User: The target is a surface antigen domain-containing protein from Burkholderiaceae: MHIRSSSYGRLGRLGRRQLQLAVCSVFLSYAAGSYAANLGFLMNTPISYMKQRDLQQLNRAARMALDSKQDGEALDWNNDGTGNSVHVEGTITPLNTRKDGDRSCRTLAIVAKAKGQTQTWAPTACKDDAPDSKWQLLKQ

The starting design is an 83-residue minibinder: QPLPDPDVFFYIDEDNPDKVHIVYDDGEPETVEAESKLDALKIVAKYNGLGDIPFEKFSTYEALKDELRKRGVRFFSDLLLED

The two are predicted to dock like this:
Amino acid sequence: MHIRSSSYGRLGRLGRRQLQLAVCSVFLSYAAGSYAANLGFLMNTPISYMKQRDLQQLNRAARMALDSKQDGEALDWNNDGTGNSVHVEGTITPLNTRKDGDRSCRTLAIVAKAKGQTQTWAPTACKDDAPDSKWQLLKQ
Amino acid sequence: QPLPDPDVFFYIDEDNPDKVHIVYDDGEPETVEAESKLDALKIVAKYNGLGDIPFEKFSTYEALKDELRKRGVRFFSDLLLED
């Protein structure tokens, strides 16, 4: 009866499972040495703000870039309409189109900007020569 | 044992593989530093209630990551270009 949790209707689900584990891990990491690194919200990146619907919108833009853009030609993307309160925007630029055996591969230079930070990464996607194959990330 | 939450995914930056980012469907993301990239995956396992995995049987990054995938853990790298 004398518990403080009565004023927090949703705390039990999110706070018990995810927050407790994250707090324990943060303390372990803190003991290992970096002061700024144990403040997780200061170390978030544009990718870490993206939720499932944002990622779906990025994936649609990435497939459009793979199918329709020349190497070096940027496609603009953003997360408008996903319902995320954090605005994310950037570009996707195919690069280095090449054959790798019986498949075609392209590097995607992806830029994401959020919360005043810019993050880039460059996965490789490949598509088999078969007529109905789809672009898939090269694993690892 | 509860299954991993399908609405949470984990991101490990290739340039900083000793960090794990935890991305929630309805809250602020979190960043946790790890001692190594293998340690980062053990943190992910424990976060998902999978801390009883016999880690000695999954002693490489790829082996442990594959085991976590099989148990339903979602990584950012697996969601890019997902159908």

How does it sit?

Advisor: Its strands lie against target Met43, Ile47 and Ser48. Its tail places Phe76, Leu79, Leu80 and Leu81 along target Leu55, Leu58, Leu66, Trp121 and Leu137. All structures and binding effects here are computed, not measured.

User: Binder Asp5 pairs with target Arg13, Asp25 grazes target Lys51, and Leu79 contacts target Leu55 and Asn59. Is binding preserved with D5S, D25E and L79F?

Advisor: No, predicted binding drops sharply. No reliable pose emerges, so the cause is unclear.

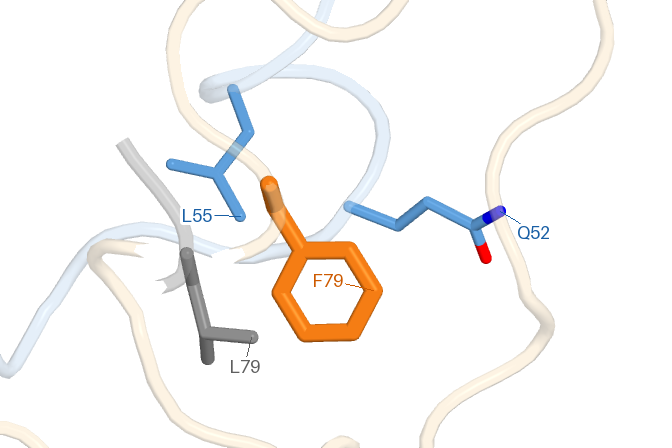
L79F is shown near target Gln52 and Leu55, with the old side chain gray, the new orange and target residues blue. These views use one predicted model apiece and draw its polar contacts as dashes; the text follows the consensus of the predictions, so the two can differ.

User: Binder Glu33 brushes target Ser34 and Met43, while Leu81 rests against target Arg63, Leu66 and Leu137. What happens to affinity with E33I and L81E?

Advisor: Predicted affinity falls steeply, with no dependable pose. Putting a charge among target leucines may be costly, though neither edit is isolated.

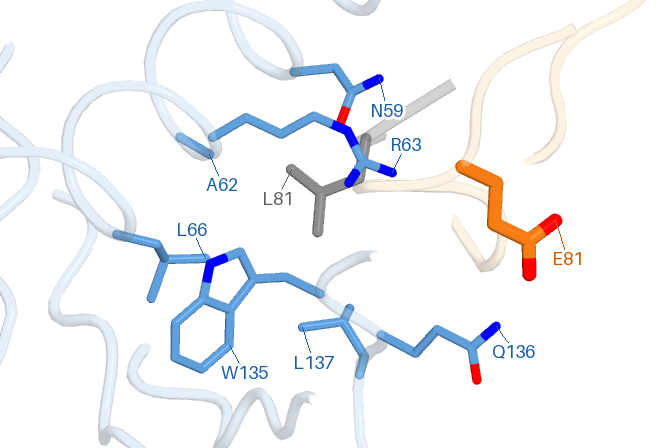
L81E is shown near target Arg63, Leu66 and Leu137.

User: Binder Val23 touches target Ser48, Ile43 has no stable contact, and Ser77 grazes target Leu137. Is the V23N, I43V and S77L design the better binder?

Advisor: Yes, predicted better, and it becomes the parent sequence. In a shifted pose, binder Asn23 hydrogen-bonds to the backbone of target Ile47, Ser48 and Met50, while Leu77 meets target Trp121 and Gln140. Satisfying exposed backbone and covering an aromatic ring may both help.

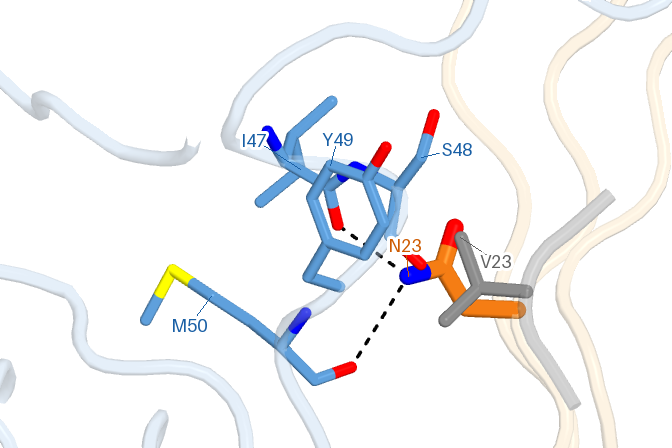
V23N is shown near target Ile47, Ser48 and Met50.

User: Binder Val8 and Asp26 make no lasting contact. What do V8I and D26N do to the strength of the complex?

Advisor: Nothing notable is predicted. The pose moves, but neither new residue engages the target. The parent sequence stays.

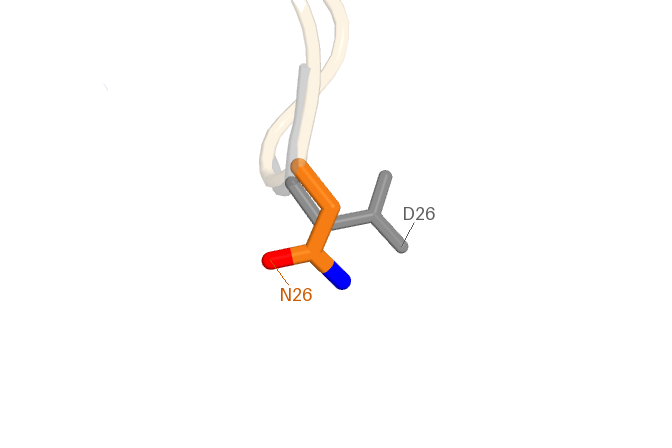
D26N is shown with the old binder overlaid on the new pose and no target residue nearby.

User: Binder Pro2 has no steady partner, while Leu81 nestles against target Leu66, Trp135 and Leu137. Give me a call on P2T with L81W: keep, cut, or indifferent?

Advisor: Cut; predicted binding worsens greatly. Binder Trp81 still packs there but loses the backbone hydrogen bonds to target Asn59 and Arg63. Its bulk may displace the tail.

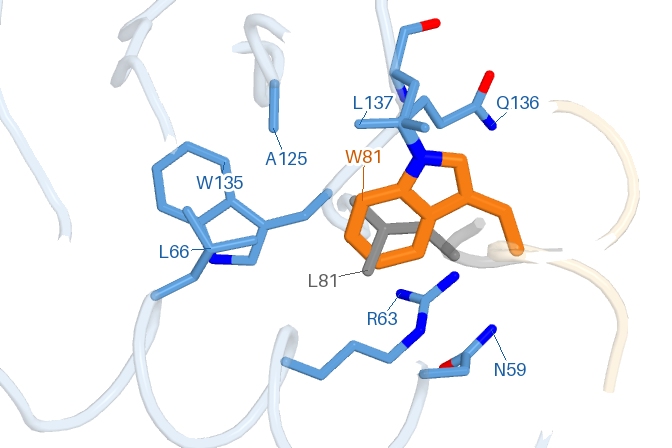
L81W is shown near target Asn59, Arg63 and Trp135.

User: Binder Tyr24 hydrogen-bonds through its backbone to target Lys51, and Glu28 lacks a stable contact. Is binding preserved with Y24L and E28I?

Advisor: No, it is predicted to be much reduced. Neither new residue holds the target, and binder Asn23 loses its bond to target Ile47. Leucine can make the same backbone bonds as tyrosine, so the effect may be indirect.

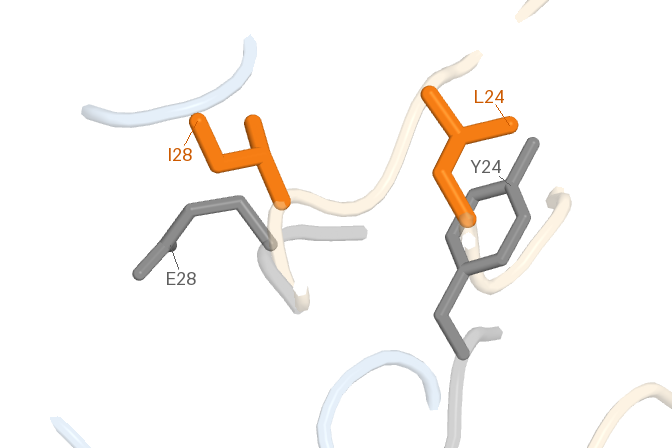
Y24L and E28I are shown with the old binder overlaid on the new pose and no target residue nearby.

User: Binder Asp7 skims target Gln52, and Lys19 lies on target Met43. What happens to affinity with D7L and K19R?

Advisor: Predicted affinity rises, and both join the parent sequence. Binder Leu7 packs against target Gln52, Arg19 stays on target Met43, and Asp83 gains salt bridges to target Arg63 and Lys134 as the pose shifts. Added packing and charge pairing probably contribute.

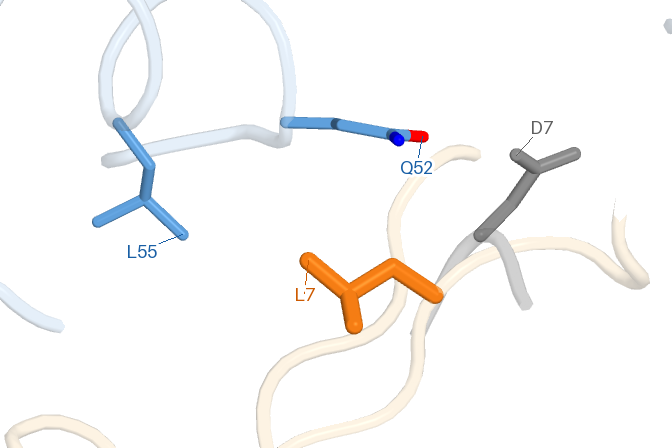
D7L is shown near target Gln52 and Leu55.

User: Binder Phe9 covers target Ile47 and Leu55, and Asp66 grazes target Lys139. Is the F9P and D66E design the better binder?

Advisor: No, predicted far worse, without a trustworthy pose. Proline removes the aromatic ring and a backbone hydrogen-bond donor, which may disrupt both packing and strand.

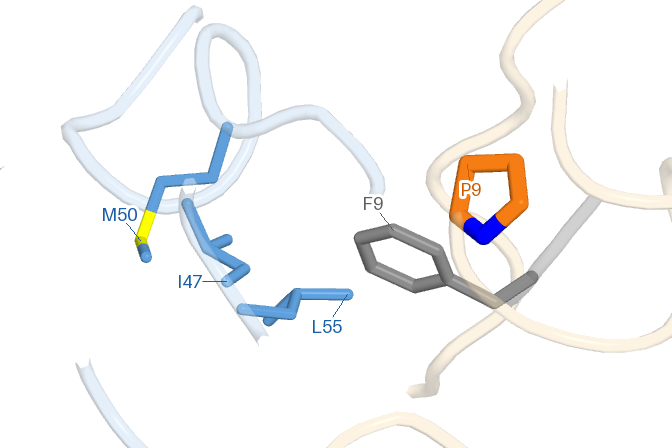
F9P is overlaid on the earlier pose near target Ile47, Met50 and Leu55.

User: Binder Phe9 covers that same patch, and Asp83 pairs with target Arg63 and Lys134. What do F9H and D83S do to the complex?

Advisor: They are predicted to weaken it greatly. Binder His9 trades the packing for a hydrogen bond to target Met50's backbone, and Ser83 loses both salt bridges. Either loss could matter.

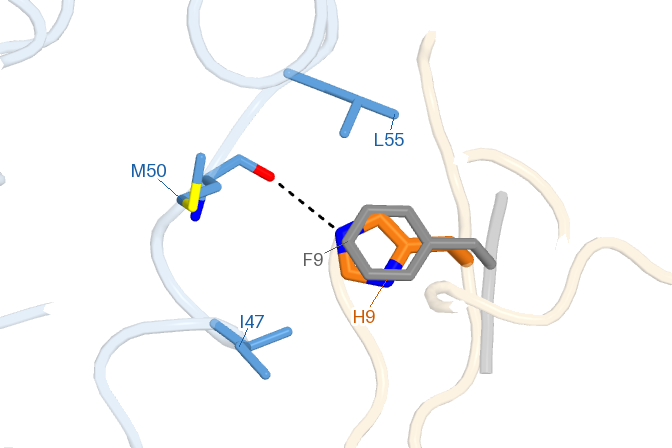
F9H is shown near target Ile47, Met50 and Leu55.

User: Binder His21 brushes target Met43, Thr45 and Ser48, while Leu80 sits against target Leu58, Asn59 and Leu137. H21M with L80R: keep, cut, or indifferent?

Advisor: Cut; computed binding is far worse. Binder Met21 gains packing on target Leu42, Ile47 and Ser48, but Arg80 leaves the leucines for target Gln136, and the tail loses backbone bonds to target Asn59. That greasy patch probably disfavors charge.

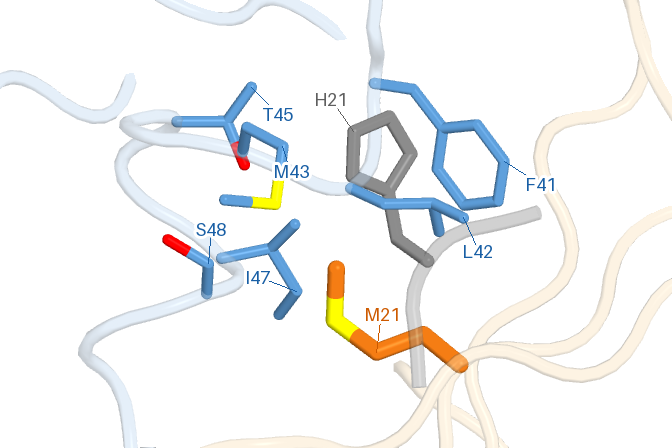
H21M is shown near target Leu42, Ile47 and Ser48.

User: Binder Asp25 bonds to target Gln52's backbone, Lys65 grazes target Gln140, and Asp83 has its salt bridges. Is binding preserved with D25N, K65S and D83A?

Advisor: No, predicted binding is reduced. Binder Asn25 retains the bond and Ser65 has no steady contact, while Ala83 offers only a backbone bond to target Arg63. Lost charge pairing is the likeliest cause.

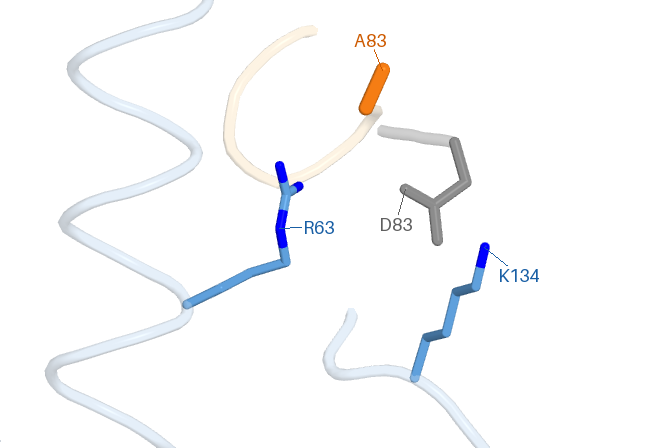
D83A is shown near target Arg63 and Lys134.

User: Binder Leu7 touches target Gln52, and Leu77 touches target Trp121 and Gln140. What happens to affinity with L7I and L77F?

Advisor: Predicted affinity holds steady, so neither is adopted. Binder Ile7 disengages, but Val8 picks up target Gln52, and Phe77 covers target Ile47 and Trp121. Gains and losses may cancel.

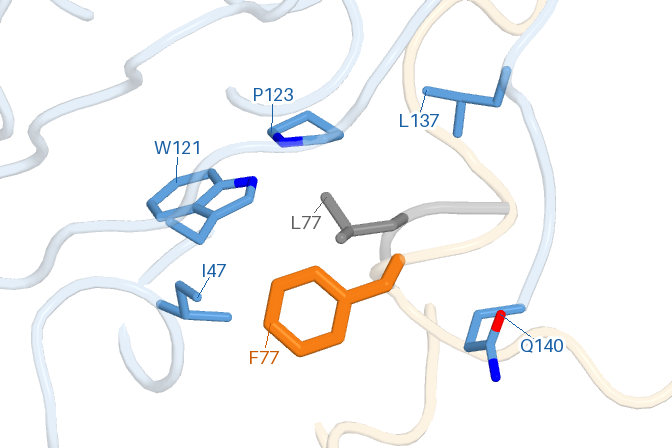
L77F is shown near target Ile47, Trp121 and Gln140.

User: Binder Thr31 rests on target Gly40, and Glu82 skims target Arg63. Is the T31V and E82Q design the better binder?

Advisor: Yes, predicted better, and it becomes the parent sequence. Binder Val31 reaches target Met43 as well as Gly40, while Gln82 remains peripheral. Replacing a hydroxyl with a methyl plausibly suits methionine, though the edits are not separated.

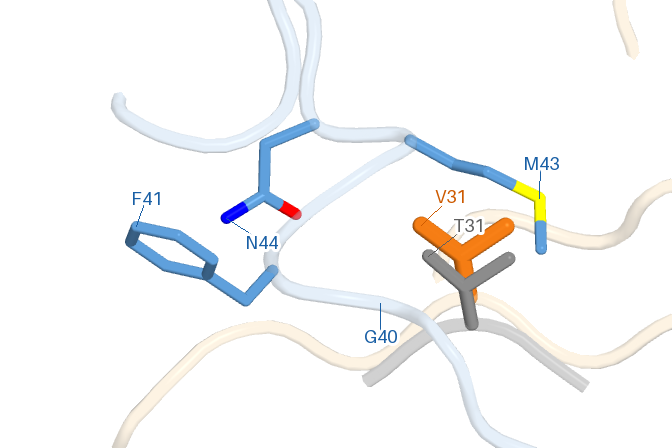
T31V is shown near target Gly40 and Met43.

User: Binder Phe9 covers target Ile47 and Leu55, His21 now bonds to target Ser48, and Leu77 meets target Trp121 and Gln140. What do F9Y, H21R and L77E do to the complex?

Advisor: They weaken it markedly in the predictions. Binder Tyr9 retains the packing, Arg21 switches to target Leu42's backbone, and Glu77 leaves target Trp121. Losing that nonpolar contact may hurt, but any of the three could contribute.

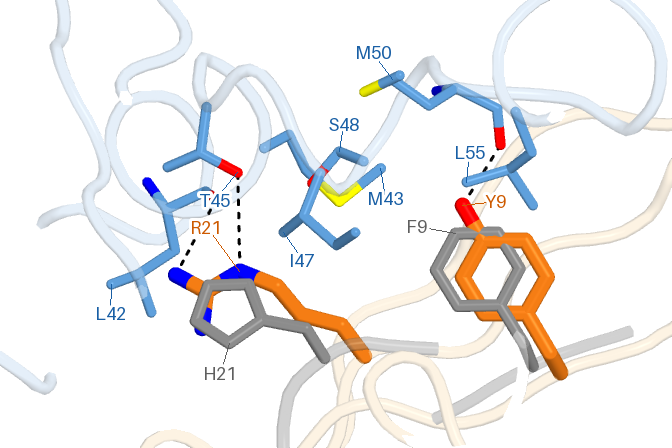
H21R and F9Y are shown near target Leu42, Ile47, Ser48 and Leu55.

User: Binder Asn16 has no lasting contact, and Leu80 lies against target Leu58 and Leu137. N16A with L80I: keep, cut, or indifferent?

Advisor: Indifferent; predicted binding is flat, and the parent sequence stays. Binder Ile80 touches the same leucines, suggesting that a similarly sized nonpolar side chain suffices.

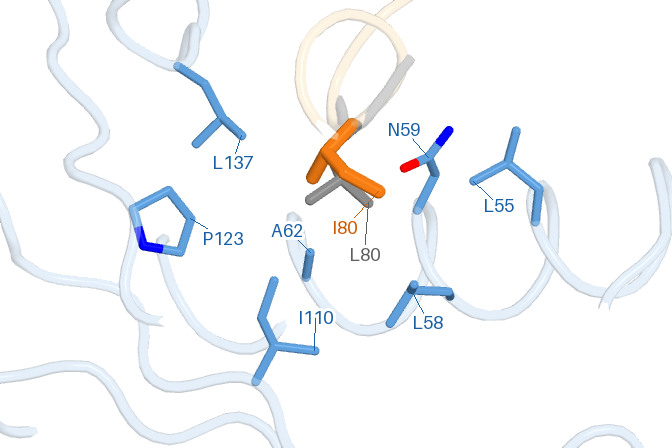
L80I is shown near target Leu58 and Leu137.

User: Binder Leu79 bonds through its backbone to target Asn59, and Leu80 touches those leucines. Is binding preserved with L79F and L80F?

Advisor: No, predicted binding is reduced. Binder Phe79 adds target Leu55, and Phe80 reaches target Leu108, Ile110 and Pro123, but binder Phe9 loses target Leu55 and binder Tyr11 loses target Trp121. The larger rings may pack at the strand's expense.

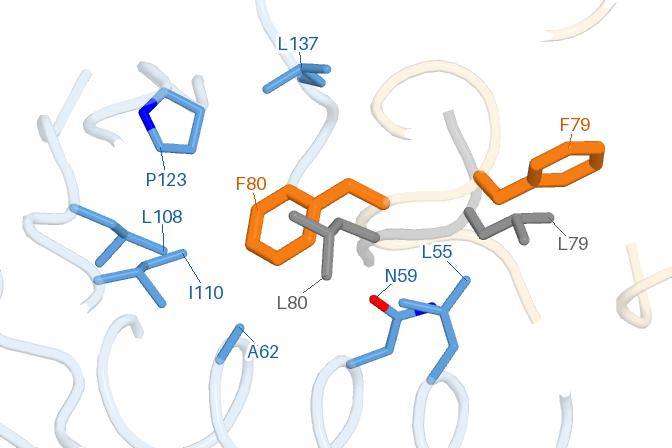
L80F and L79F are shown near target Leu55, Ile110 and Pro123.

User: Binder Tyr24 bonds to target Lys51, Glu33 touches target Met43, and Phe76 sits among target Ile47, Leu55, Leu58 and Trp121. What happens to affinity with Y24L, E33I and F76Y?

Advisor: Predicted affinity falls sharply. Binder Leu24 retains the backbone bond, but Ile33 loses target Met43, Tyr76 loses target Leu58, and Tyr11 loses target Trp121. The added hydroxyl may suit this pocket poorly, though both other edits also appear in earlier losing designs.

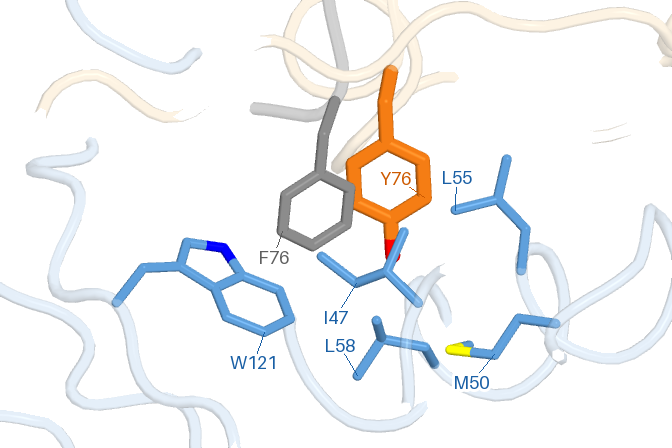
F76Y is shown near target Ile47, Leu55, Leu58 and Trp121.

User: Which design is best overall?

Advisor: The one carrying D7L, K19R, V23N, T31V, I43V, S77L and E82Q, with a confidently modelled interface and far better predicted binding than the start: QPLPDPLVFFYIDEDNPDRVHINYDDGEPEVVEAESKLDALKVVAKYNGLGDIPFEKFSTYEALKDELRKRGVRFFLDLLLQD

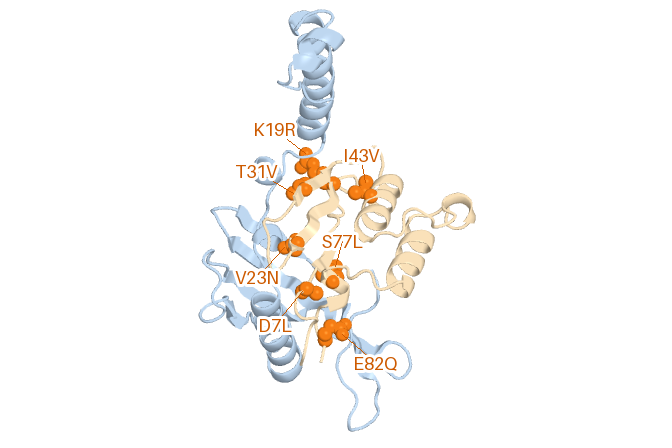
The final complex shows the target pale blue, the binder pale orange and the changed side chains as orange spheres.

User: What does this target want from a binder?

Advisor: The predictions favor nonpolar cover for target Ile47, Leu55 and Trp121, from binder Phe9, Tyr11, Phe76 and leucine or phenylalanine at 77. Further along the binder's tail, they favor leucine or isoleucine at 80, leucine at 81, and Asp83 facing target Arg63 and Lys134. Binder Asn23 supplies an amide for the target's backbone, while binder Leu7 and Val31 add packing at the edges.

Because the edits come in groups, individual preferences remain inferences. The predictions argue against charge at binder positions 77, 80 and 81, larger rings at 79 to 81, proline or histidine at 9, leucine at 24, and removing the acid at 83.